# Side-chain swaps in a minibinder against Salmonella YedD

The binder covered a patch of strands and loops on YedD, an uncharacterized lipoprotein from Salmonella typhimurium, where hydrophobic side chains lay among charged ones. All structures and binding effects described here came from calculation, not experiment.

Target sequence: CAEVENYNDVVKTPAPAGLEGYWQSKGPQRKLVSPEAIASLVVTKEGDTLDCRQWQRVIALPGKLTMLSDDLTNVTVKRELYEIERDGNTLEYDGMTLQRVARPTPECAAALEKTPLPTPLPTPLP

Starting binder, 68 residues: SEAFRRARFIFYIRNWDSLSEDEQKVAIRFLYNLVKNGLLNSLMRKLAESYIEDFEKEHPEFLRELMQ

Predicted complex (target, then binder):
């Protein structure tokens, strides 16, 4: 898995139009360990993110958006790189398909409360 | 094979609280080897690392032996 050398040197970019929001896997996918597993991505307008994976435990990693060689990318605080491709209300992320949702899962919301992102969370959709 | 590794991974994680300490040690050795050899996707690796870290807190001597 690709990594950056220094997280603090990564230049954060604002979310492109349409990317701000809450994104969540729906149903079984090969990259999800179990049918019950959920992968979520939270993206703020300013380009801060939360990569939140849940099955048996919640693993939540803050990060930031950046452009690497013209590829929109989420870089986590653990220096992992995950390219993002949006098509309307779906994202391709880490080999998974995520769909736009109105709000985070309760588990990921709890993670956001424990470790708030530097910028305001997206307004939940109706 | 990948299928066997995936099934064994799922078994250990789902049944973690039902494993004896000796069984947990076998599971941790398995998880550690998968992480070390890069055999897990991102979600599974993150989860394995979480279990290994917690186990190290209670059994630092075992993890020291494992990492030699």
């Amino acid at each position: 898995c690709a990594e950056v050398e220094n997280y603090n040197d990564v230049v954060k970019t604002p979310a492109p139009a349409g990317l701000e929001g809450y994104w969540q896997s729906k149903g079984p996918q090969r990259k999800l360990v179990s049918p019950e597993a959920i992968a979520s991505l939270v993206v703020t307008k300013e380009g801060d993110t939360l990569d939140c994976r849940q099955w048996q435990r919640v693993i939540a990693l803050p990060g930031k958006l950046t452009m690497l060689s013209d590829d929109l990318t989420n870089v986590t605080v653990k220096r992992e790189l995950y390219e993002i491709e949006r098509d309307g209300n779906t994202l391709e992320y880490d080999g998974m398909t995520l769909q736009r949702v109105a709000r985070p899962t309760p588990e990921c919301a709890a993670a956001l409360e424990k470790t708030p992102l530097p910028t305001p969370l997206p307004t939940p959709l109706p | 094979s990948e299928a066997f590794r995936r099934a064994r991974f799922i078994f250990y994680i789902r049944n973690w609280d039902s494993l004896s300490e000796d069984e947990q040690k076998v599971a941790i050795r398995f998880l550690y080897n998968l992480v070390k050899n890069g055999l897990l996707n991102s979600l599974m690796r993150k989860l394995a690392e979480s279990y290994i870290e917690d186990f190290e807190k209670e059994h630092p001597e075992f993890l020291r032996e494992l990492m030699q």

The binder's helix 1 lay against the target loops bearing V33 and W55. Helix 3 crossed target strand residues R53, I59, E80 and Y82 and reached the target's R57. Each design was made from, and compared with, the best so far, called the baseline.

1. With L43F and S50D in helix 3, predicted affinity increased. The phenylalanine kept leucine's contacts with target V33 and R53 and extended to target Q54, W55 and I59. The aspartate replaced hydrogen bonds to target R57 with a salt bridge. Either could have helped, and both entered the baseline.

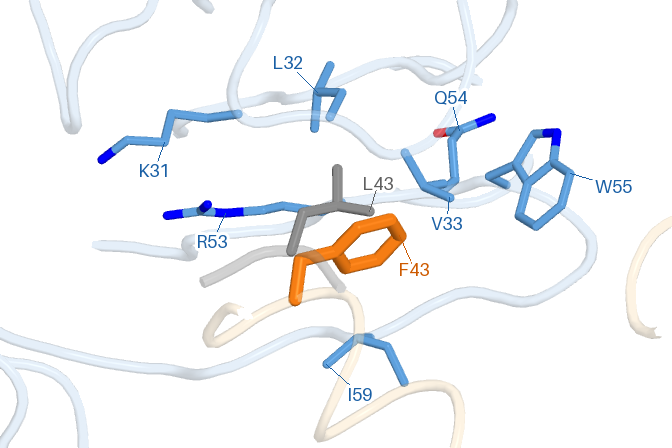
L43F beside target V33, R53, W55 and I59, with the old side chain gray, the new one orange and target residues blue. These views use one predicted model apiece and draw its polar contacts as dashes; the text counts only contacts that most of the models share.

2. R14Y, N41W and L47Y together left the prediction about level. Position 14 lost its bonds to target S34 and E36, while Y47 hydrogen-bonded to the target backbone from W55 to R57. In the binder's loop, W41 traded a hydrogen bond for packing. Gains may have offset losses, and none was kept.

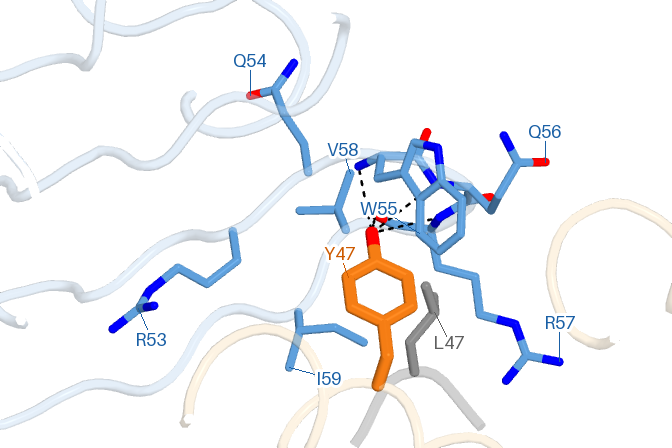
L47Y with target W55, Q56, R57 and I59.

3. F4M and E56Q made no appreciable difference in silico. Neither position, in helices 1 and 3 respectively, held a lasting contact with YedD before or after.

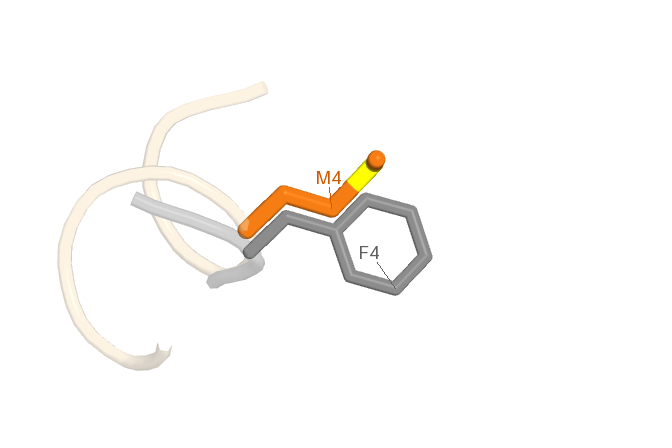
F4M, with no target residue near enough to draw.

4. The design with I10V and L63V came out slightly ahead in the prediction and became the baseline. In helix 1, the shorter V10 still met target W55 but no longer target V33, while position 63 in helix 4 stayed off the interface. The contacts did not explain the gain.

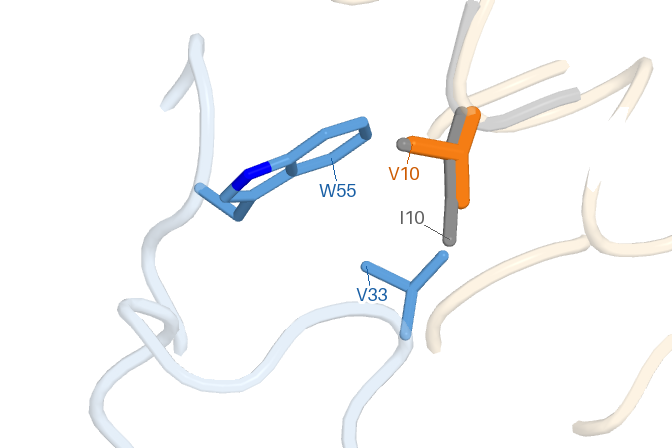
I10V beside target V33 and W55.

5. With R14I and D54Q, the modelled interface deteriorated sharply. Isoleucine still rested on target W55 but could not reproduce arginine's bonds to target S34 and E36. In helix 3, the neutral glutamine gave up the salt bridge to target R57. Either loss could have contributed.

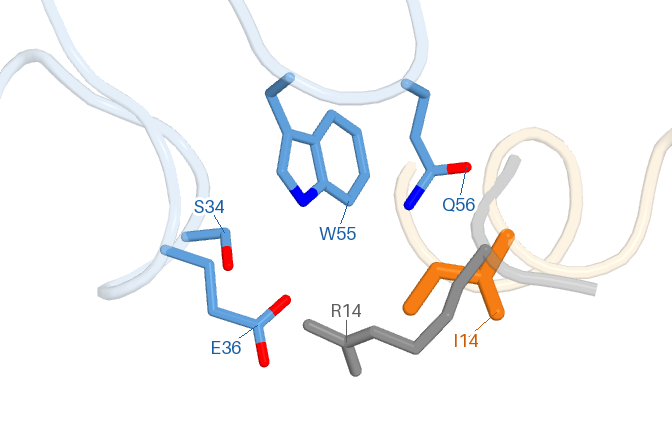
R14I with target S34, E36 and W55.

6. The combination of I13F, F43W and K46H underperformed in silico. The tryptophan settled toward target A37, I38, A39 and M96, leaving target Q54, W55 and I59. H46 made a hydrogen bond to target E80 in place of a salt bridge, and F13 lost touch with target Q56. No single swap could be blamed.

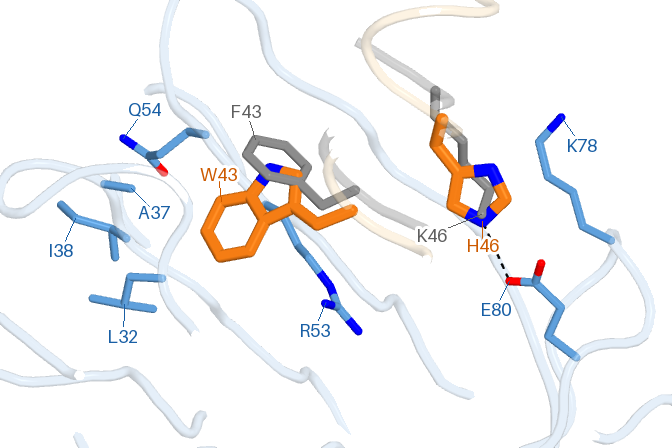
F43W and K46H among target A37, I38, R53, K78 and E80.

7. D54E alone decreased predicted affinity. The charge was unchanged, yet the glutamate only grazed target R57, where aspartate had formed a salt bridge. The extra methylene probably put the carboxylate out of position, suggesting that geometry mattered here as well as charge.

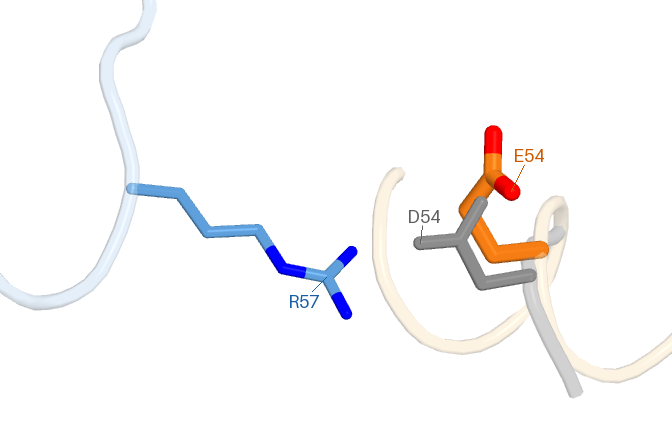
D54E next to target R57.

8. R14L, S42Y and F43V had a strongly negative predicted effect. The binder could no longer be placed reliably, so there were no new contacts to interpret. The swaps had removed the arginine paired with target E36, the serine bonded to target E80 and Y82, and the ring lying between target V33 and R53.

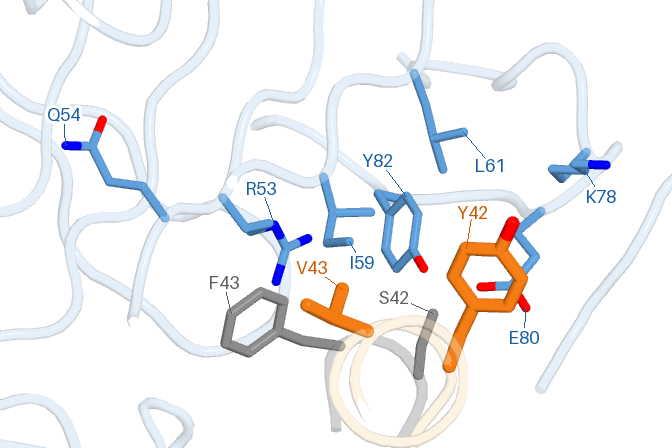
F43V and S42Y with target R53, I59, E80 and Y82.

9. R6H, in helix 1, slightly outperformed the baseline in silico and was carried forward. Histidine preserved the hydrogen bond to the backbone of target V33 and also packed against that residue. A compact ring able to do both plausibly accounted for the small gain.

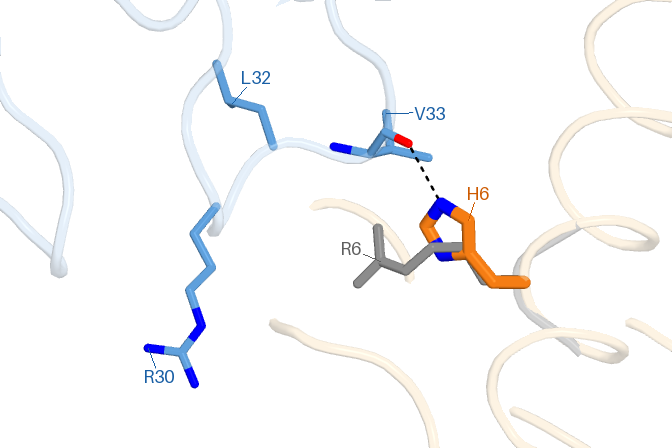
R6H beside target R30, L32 and V33.

10. F43E and Y51D put the design far behind in the prediction, and no dependable binding mode emerged. F43 had occupied a largely hydrophobic site, and Y51 had leaned on and hydrogen-bonded to target R57. Burying a carboxylate at 43 would probably be costly, even near target R53, though that swap was not isolated.

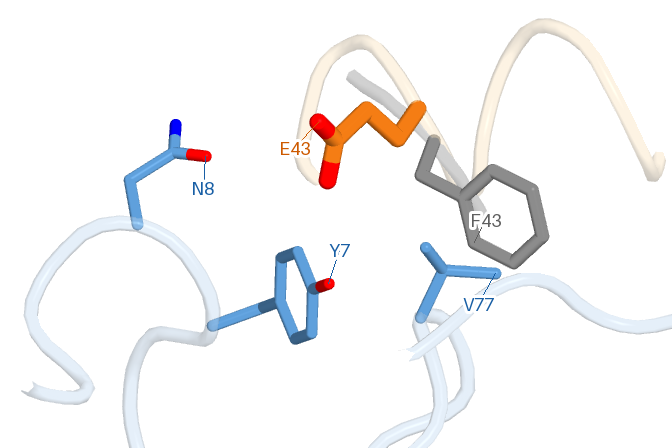
F43E, with the old binder laid onto the new pose, near target Y7, N8 and V77.

11. With F4M, M44A and K46L, the modelled interface improved, and all three joined the baseline. L46 gave up lysine's salt bridge to target E80 and lay against target R53, L61 and K78, whose aliphatic portions could suit a leucine. A44 largely withdrew from target V33, neighbouring F43 picked up target L32, and M4 stayed off the interface. Since F4M had been part of the neutral design 3, the helix 3 swaps seemed the likelier cause.

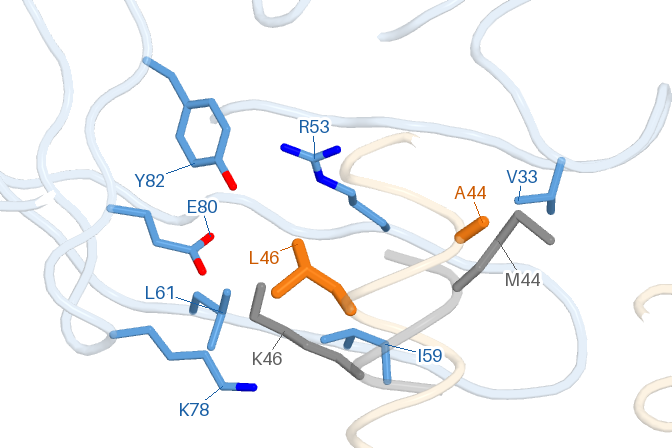
K46L and M44A with target V33, R53, L61, K78 and E80.

12. Y51W left predicted affinity essentially unchanged and was not adopted. The indole lay on target R57, as tyrosine had, and also reached target Q56. Elsewhere, binder E53 lost its salt bridge to target K78, perhaps cancelling any benefit.

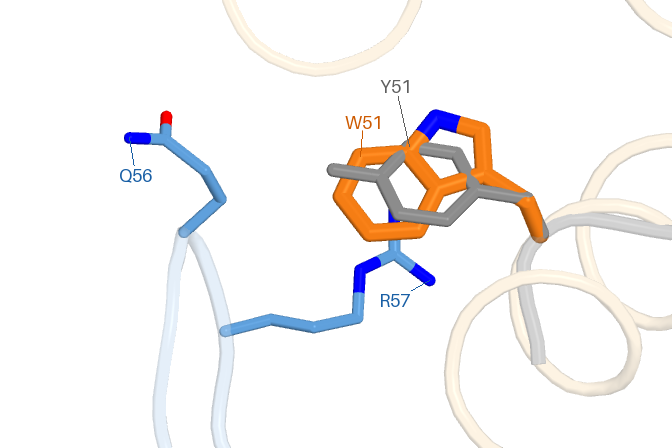
Y51W beside target Q56 and R57.

13. V10E, W16D and D50E caused a large decrease in predicted affinity. Yet E10 still touched target W55, E50 kept the salt bridge to target R57, and W16 had only brushed that arginine. These contacts explained little. Placing charge against the target's tryptophan, or destabilizing helix 1, might have been responsible.

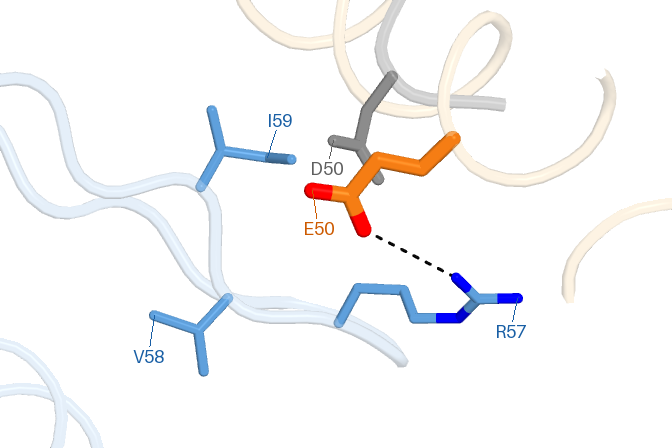
D50E with target R57, V58 and I59.

14. The design carrying R14K and Y51F finished about even with the baseline in the prediction. Lysine lay along target W55 and Q56 instead of bonding to target S34 and E36. F51 still covered target R57, suggesting that the tyrosine hydroxyl was dispensable. The baseline stood.

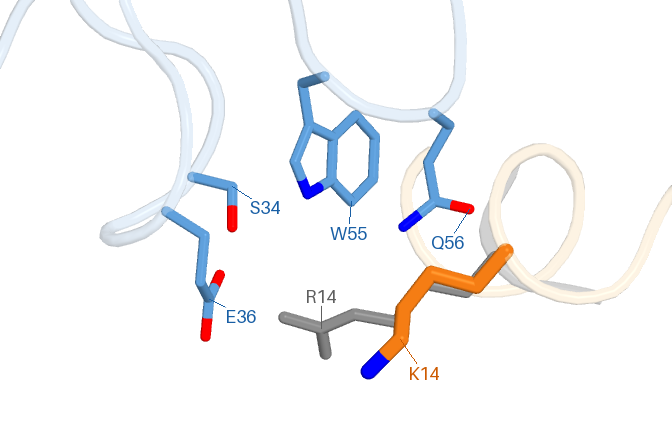
R14K among target S34, E36, W55 and Q56.

15. For N33L and D50S, the predicted effect was neutral, and neither was kept. Binder position 33, in helix 2, made no steady contact. The restored serine hydrogen-bonded to target R57 in place of the salt bridge, which hinted that L43F had supplied more of the gain in design 1.

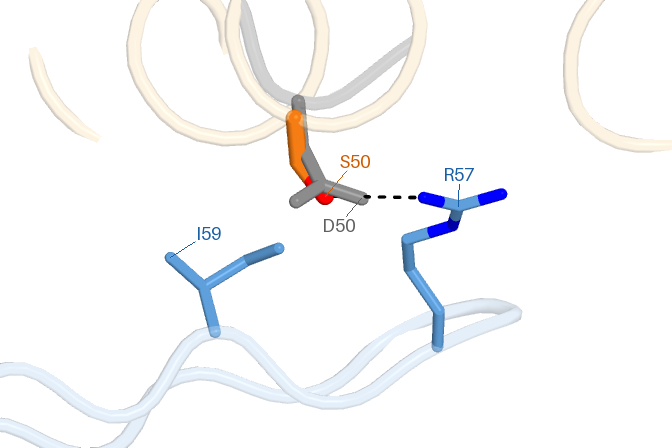
D50S beside target R57 and I59.

16. H6M with L47F neither outperformed nor underperformed in silico, so the baseline remained. Methionine kept the packing on target V33 without the hydrogen bond. F47 added contacts with target R53, Q54 and R57, but F43 let go of target I38 and A39, possibly because the two rings competed for space.

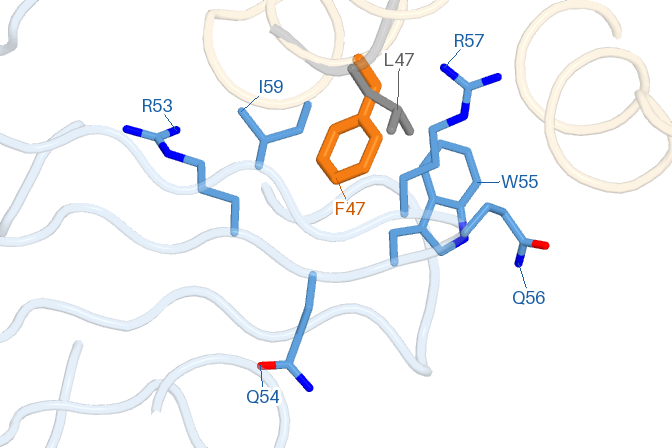
L47F with target R53, Q54, W55, R57 and I59.

17. After H6W, predicted affinity held roughly steady. Tryptophan also rested on target V33 without bonding to its backbone, so packing appeared sufficient at this position. Histidine stayed in the baseline.

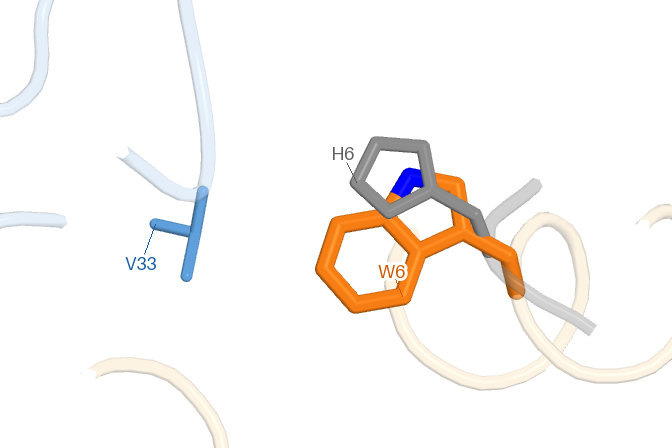
H6W next to target V33.

18. R14K on its own had little predicted effect and was not retained. Lysine exchanged the bonds to target S34 and E36 for contact with target W55. Those bonds therefore looked replaceable, which, together with design 7, cast suspicion on D54Q in design 5 without clearing R14I.

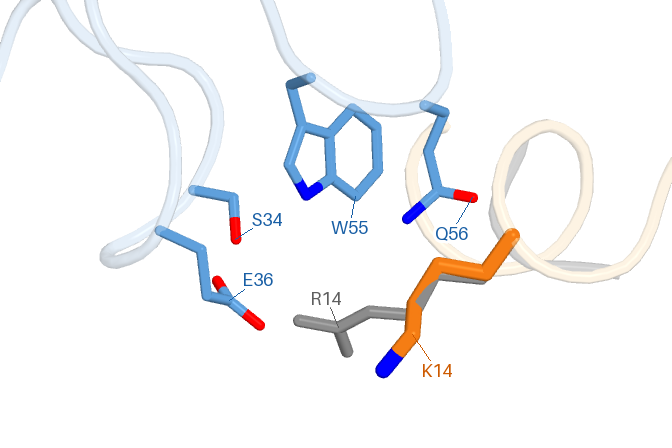
R14K with target S34, E36 and W55.

The best overall was design 11, which carried F4M, R6H, I10V, L43F, M44A, K46L, S50D and L63V. It came out far ahead of the starting binder in the prediction, with a confidently modelled interface.

Final binder: SEAMRHARFVFYIRNWDSLSEDEQKVAIRFLYNLVKNGLLNSFARLLAEDYIEDFEKEHPEFVRELMQ

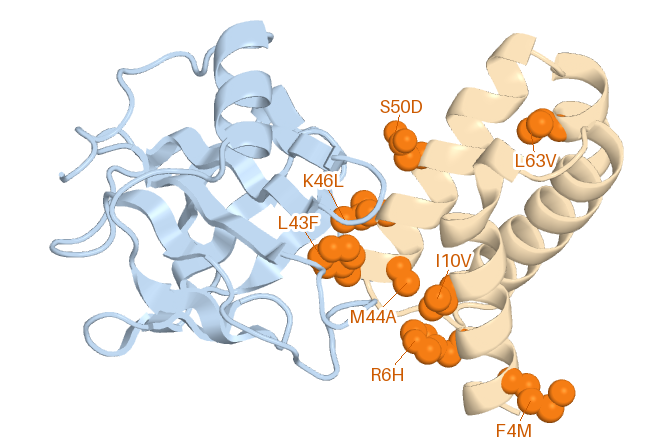
The whole final complex, with the target pale blue, the binder pale orange and side chains that differ from the start as orange spheres.

Against YedD, the predictions favored a helix 3 with a hydrophobic centre and carefully placed polar groups. That meant phenylalanine at 43, between target V33 and R53, supported by leucines at 46 and 47, with aromatics apparently tolerated at 47. Around target R57 they favored aspartate specifically at 54, an aromatic ring at 51, and aspartate or serine at 50. Helix 1 was more permissive, accepting histidine, methionine or tryptophan at 6 against target V33, a small hydrophobic residue at 10 against target W55, and arginine or lysine at 14.

The clearest thing to avoid was lengthening D54. Neutralizing it, putting valine, glutamate or tryptophan at 43, placing tyrosine at 42 or an aliphatic residue at 14, and adding acids at 10, 16 or 51 all occurred in designs that fell behind in the prediction, though always alongside other swaps.